The binder covered a largely helical surface of the molybdopterin-guanine dinucleotide biosynthesis adapter protein from Lachnospiraceae, comprising one helix, the loop that follows it and an acidic stretch of the C-terminal helix. All structures and binding effects described here were predicted by computation, and none was measured.

Target sequence: MREDSVKDDRQLIFAISGYKNSGKTTMIENLIPILTGYGYKVATIKHDAHDFEPDVPGTDTYRHRKAGALGTAIFSGRRWRIERDAKEKISVKELIKAFPDADVILLEGFKNSGYPKYVCSCPEENADASKIAEVILDMINSK

Starting antibody Fv: VH: QVQLVQSGAEVKKPGASVKVSCKAFGYTFTKSLIHWVRQAPGQGLEWVGWIRIDNGNTNYAQKFQGRVTMTRDTSISTAYMELSRLRSDDTAVYYCARQPRSGNDLDIWGQGTMVTVSS VL: DIQMTQSPSSVSASVGDRVTIACRASESIRNFLNWYQQRPGKAPQLLIYAASTLQSGVPSRFSGSGSGTDFTLTINSLQPEDFATYYCQQTYSNPYTFGGGTKLEIK

Residues are numbered sequentially along each chain, not by an antibody convention. Each variant was made from the best design so far, termed the parent, which changed only where stated.

## Light-chain F32->Y

Light-chain F32->Y added a hydroxyl to a CDR-L1 ring that lay against target N30, P33 and I34. There was reason to expect much weaker binding. No reliable bound arrangement emerged, perhaps because this snug site could not accommodate the polar tip.

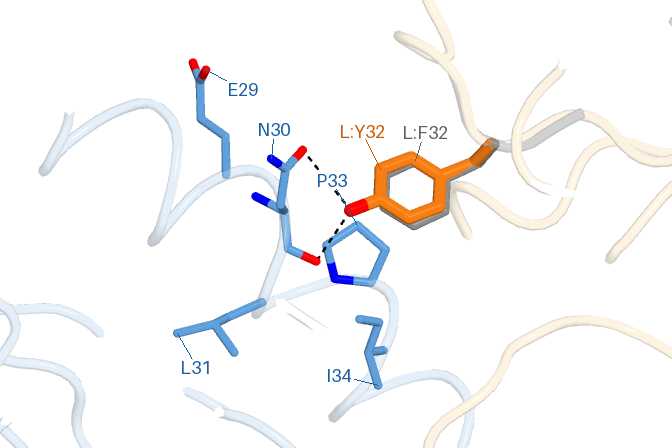
Light-chain F32->Y is shown beside target N30, P33 and I34, with the old side chain gray, the new one orange and target residues blue. These views use one predicted model apiece and draw its polar contacts as dashes; only those that persist from model to model count as bonds in the text.

## Heavy-chain L33->S and N104->M

Heavy-chain L33->S replaced a leucine resting on target Y38, and heavy-chain N104->M an asparagine that hydrogen-bonded to the target P33 backbone and touched I34. The computed outcome was strongly negative for binding. The complex could not be modelled with confidence, and losing either nonpolar contact or the hydrogen bond may have contributed.

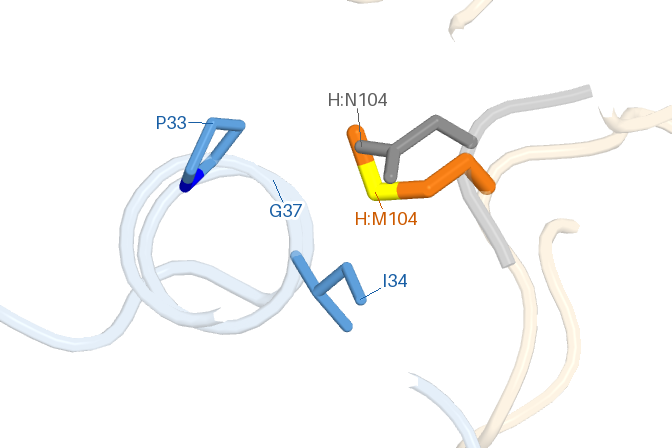
Heavy-chain N104->M is shown with target P33, I34 and G37.

## Light-chain Y96->W

Light-chain Y96->W enlarged a CDR-L3 residue that only grazed target G37. Predicted binding improved, and this variant became the parent. The indole settled against G37, plausibly because glycine leaves backbone exposed to a broad ring. Elsewhere, heavy-chain S32 gained a backbone hydrogen bond to target Y38, while heavy-chain R101 lost its salt bridge to target E134.

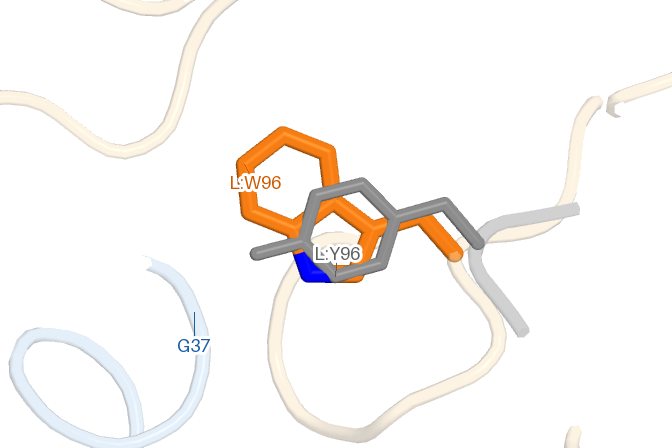
Light-chain Y96->W is shown with target G37.

## Heavy-chain R101->L

Heavy-chain R101->L removed a CDR-H3 arginine that lay along target Y38 and L137, hydrogen-bonded to the L137 backbone and formed a salt bridge with D138. Put simply, the variant was predicted to bind worse. Leucine kept only the Y38 contact, suggesting that this acidic patch rewarded reach and positive charge.

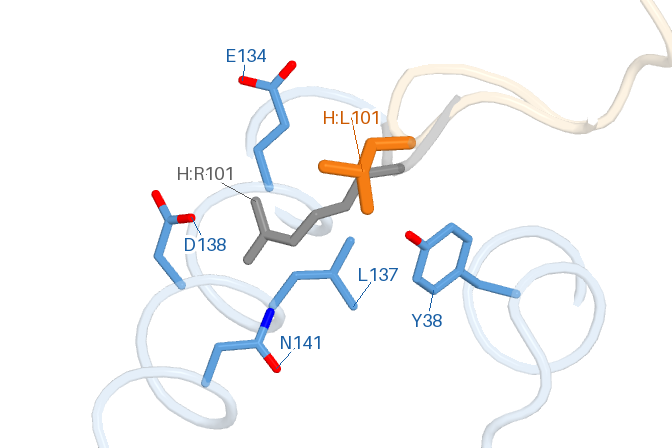
Heavy-chain R101->L is shown with target Y38, L137 and D138.

## Heavy-chain D54->A and R101->N

Heavy-chain D54->A altered a residue that skimmed target N141, while heavy-chain R101->N shortened the contact to target Y38, L137 and D138. Against the parent, the variant lost on predicted affinity. Alanine remained marginal, and asparagine held only L137. Heavy-chain K31 took up a salt bridge with target D138 and heavy-chain R52 bonded to the target Y38 backbone, apparently without making up for the missing arginine.

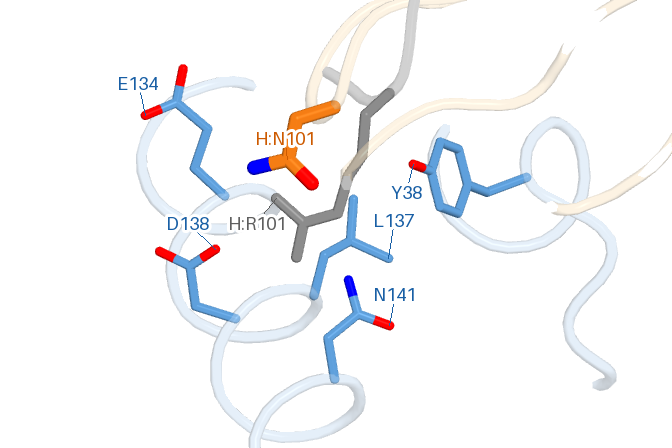
Heavy-chain R101->N is shown with target Y38, L137 and D138.

## Heavy-chain W50->Q and light-chain R30->K

Heavy-chain W50->Q removed the ring covering target G39, and light-chain R30->K replaced an arginine that lay against target E29, paired with its charge and hydrogen-bonded to N30. Weaker binding was expected. Lysine preserved the polar bonds but not the packing, glutamine merely brushed target G37, and the heavy-chain S32 bond disappeared. Reduced surface contact at either position could explain the decline.

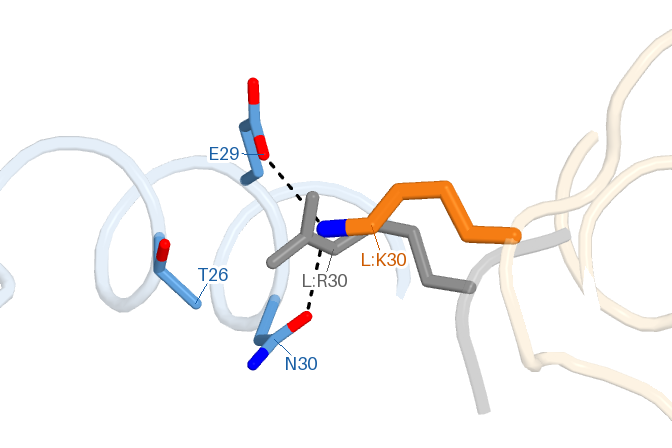
Light-chain R30->K is shown with target T26, E29 and N30.

## Heavy-chain R101->L and light-chain F32->L

Heavy-chain R101->L, at the contact with target Y38, L137 and D138, was paired with light-chain F32->L, at the ring over target N30, P33 and I34. The computed effect on binding was strongly negative, and no dependable complex was obtained. Since the arginine mutation alone had cost less, losing the flat ring probably added to the damage.

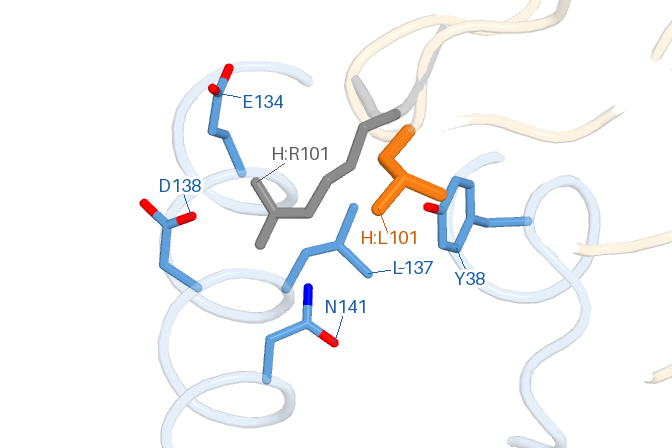
Heavy-chain R101->L is laid onto the parent's pose near target Y38, L137 and D138.

## Heavy-chain D54->N

Heavy-chain D54->N neutralized the CDR-H2 aspartate at the fringe of target N141. Predicted binding persisted essentially unchanged, so the parent was kept. Asparagine hydrogen-bonded to N141, and heavy-chain R52 to the target Y38 backbone. These gains may have been offset, as heavy-chain S32 and R101 lost hydrogen bonds and light-chain F32 left target I34.

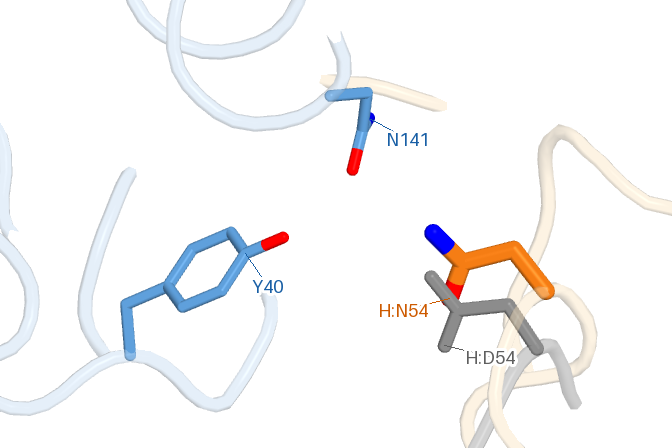
Heavy-chain D54->N is shown with target Y40 and N141.

## Heavy-chain W50->Q and R52->F

Heavy-chain W50->Q and R52->F replaced the tryptophan on target G39 and an arginine that lay against target Y38 and Y40, hydrogen-bonding to the latter. In short, the variant was predicted to bind far worse. Its placement was uncertain, but phenylalanine could not supply that bond, and the pair may have left the target loop poorly held.

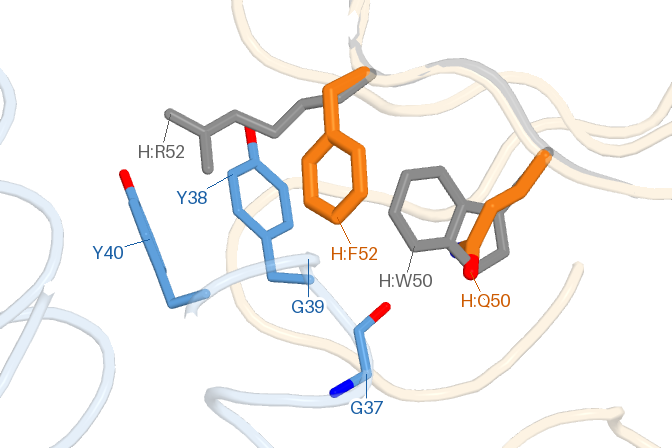
Heavy-chain W50->Q and R52->F are laid onto the parent's pose near target Y38, G39 and Y40.

## Heavy-chain P100->V and light-chain Y92->V

Heavy-chain P100->V changed a proline that scarcely reached target Y38, and light-chain Y92->V a ring resting on target P33. The variant lost heavily to the parent on predicted affinity. With no trustworthy complex to inspect, an altered CDR-H3 shape and lost ring-to-proline packing both remained possible causes.

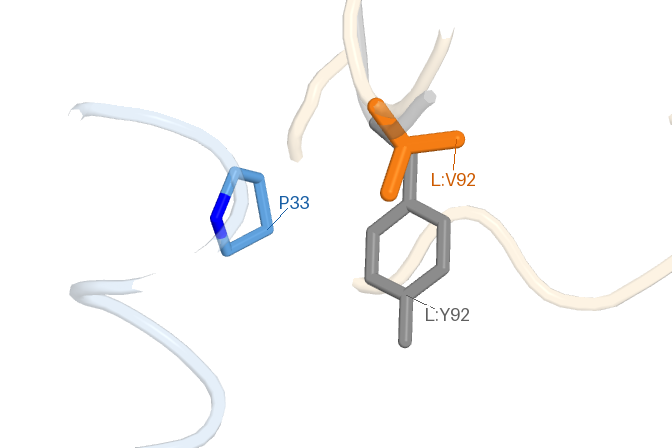
Light-chain Y92->V is laid onto the parent's pose beside target P33.

## Heavy-chain D54->N and Q99->H

Heavy-chain D54->N, near target N141, was combined with heavy-chain Q99->H, whose glutamine had hydrogen-bonded to the target G37 backbone. There was reason to expect stronger binding, and both mutations were carried forward. Histidine lay against target G37 and Y38. As before, heavy-chain N54 and R52 gained hydrogen bonds and light-chain F32 left target I34. Because D54->N alone had been neutral, the histidine probably made the difference, perhaps by offering a flat face to the helix end.

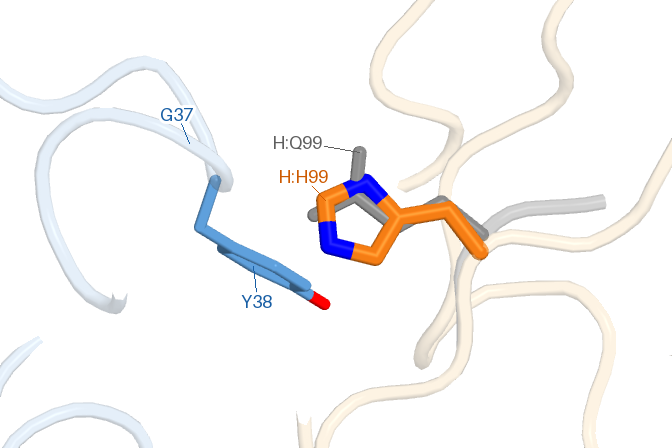
Heavy-chain Q99->H is shown with target G37 and Y38.

## Heavy-chain L33->V

Heavy-chain L33->V shortened the CDR-H1 side chain against target Y38. Computed against the parent, the outcome was negative for binding. Valine still touched Y38, so the contacts did not explain the loss.

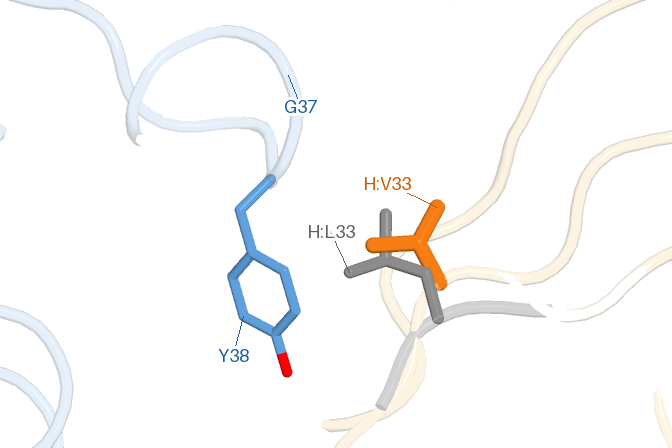
Heavy-chain L33->V is shown with target G37 and Y38.

## Heavy-chain D105->R and light-chain N94->Y

Heavy-chain D105->R reversed a charge with no stable target contact, while light-chain N94->Y replaced an asparagine hydrogen-bonded to the target T36 backbone. Modelled binding improved, and this variant became the parent. Tyrosine covered target G37 and hydrogen-bonded to its backbone, and contact with target I34 passed from heavy-chain N104 to light-chain F32. The arginine made no lasting contact, but might have favored the acidic surface from a distance, so neither mutation could be credited alone.

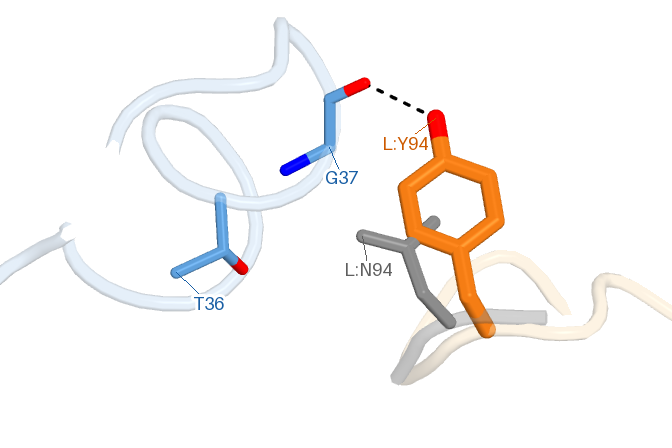
Light-chain N94->Y is shown with target T36 and G37.

## Heavy-chain W50->E and H99->K

Heavy-chain W50->E and H99->K put charges in place of the rings on target G39 and on target G37 and Y38, respectively. The upshot was far worse predicted binding. No convincing complex formed, possibly because flat packing was lost and charges were costly to bury against this uncharged segment.

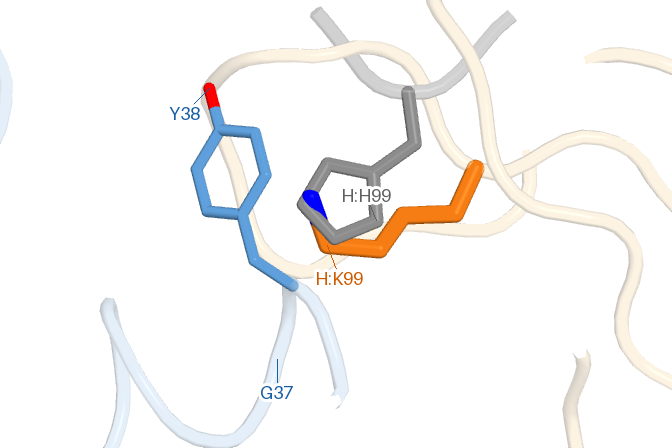
Heavy-chain H99->K is shown with target G37 and Y38.

## Heavy-chain L33->G and R101->L

Heavy-chain L33->G deleted a side chain on target Y38. Heavy-chain R101->L removed an arginine that now lay along target Y38, E134 and L137 and formed salt bridges with E134 and D138. The variant lost to the parent on predicted affinity. Glycine hardly reached Y38, and leucine kept only Y38 and L137. Heavy-chain W50 gained contact with target Y38, but heavy-chain K31, R52 and H99 lost interactions nearby. Lost charge pairing and looser packing probably both mattered.

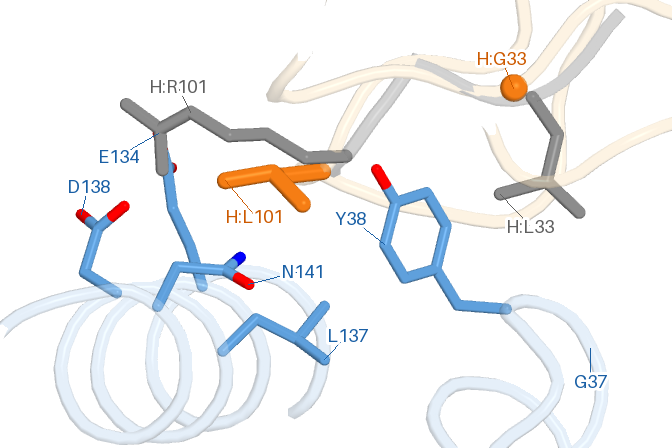
Heavy-chain L33->G and R101->L are shown with target Y38, E134, L137 and D138.

## Heavy-chain H99->V and N104->M

Heavy-chain H99->V and N104->M replaced the ring on target G37 and Y38 and the amide bonded to the target P33 backbone. Binding was expected to be much weaker. Valine only grazed G37 and Y38, methionine touched target I34 without the backbone bond, and heavy-chain S32 and R52 lost their bonds to target Y38. Nonpolar side chains evidently seemed a poor substitute for ring shape and hydrogen bonding, though the individual effects were not separated.

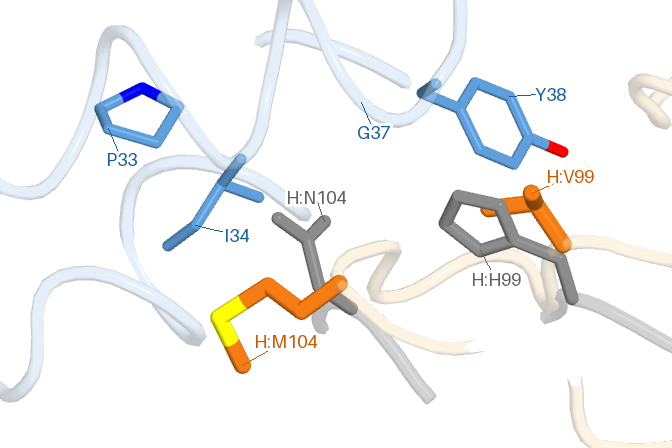
Heavy-chain H99->V and N104->M are shown with target P33, I34, G37 and Y38.

## The resulting design

The best design carried heavy-chain D54->N, Q99->H and D105->R with light-chain N94->Y and Y96->W. It was predicted to bind far better than the starting Fv, through a confidently modelled interface.

Final sequence: VH: QVQLVQSGAEVKKPGASVKVSCKAFGYTFTKSLIHWVRQAPGQGLEWVGWIRINNGNTNYAQKFQGRVTMTRDTSISTAYMELSRLRSDDTAVYYCARHPRSGNRLDIWGQGTMVTVSS VL: DIQMTQSPSSVSASVGDRVTIACRASESIRNFLNWYQQRPGKAPQLLIYAASTLQSGVPSRFSGSGSGTDFTLTINSLQPEDFATYYCQQTYSYPWTFGGGTKLEIK

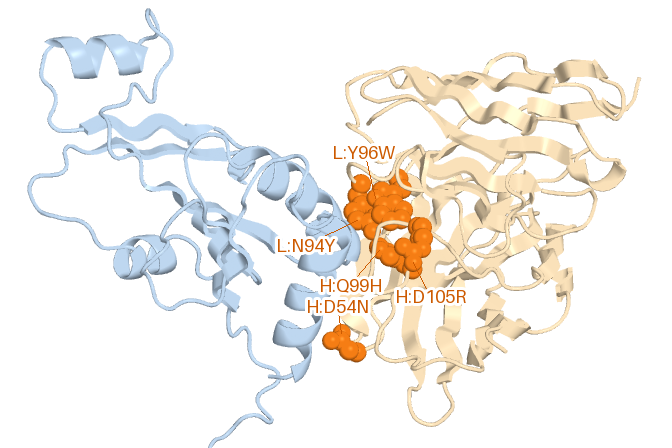
The final complex is shown with the target pale blue, the binder pale orange and the mutated side chains as orange spheres.

The predictions favored rings around the target's exposed glycines: heavy-chain H99 and light-chain Y94 and W96 at G37, and heavy-chain W50 at G39. Target Y38 was best served by leucine at heavy-chain position 33, with heavy-chain R52 bonding to the adjacent backbone. Along the helix, the favored design kept light-chain F32 and Y92 against target P33, and the heavy-chain N104 amide on its backbone. At the acidic flanks it kept arginines, heavy-chain R101 for target E134 and D138 and light-chain R30 for target E29.

The clearest changes to avoid, each tested alone, were adding a hydroxyl to light-chain F32, shortening heavy-chain L33 and replacing heavy-chain R101 with leucine. Exchanging interface rings for aliphatic, amide or charged side chains was also disfavored, although that evidence, like the evidence for heavy-chain R52 and N104 and light-chain R30 and Y94, came only from paired mutations.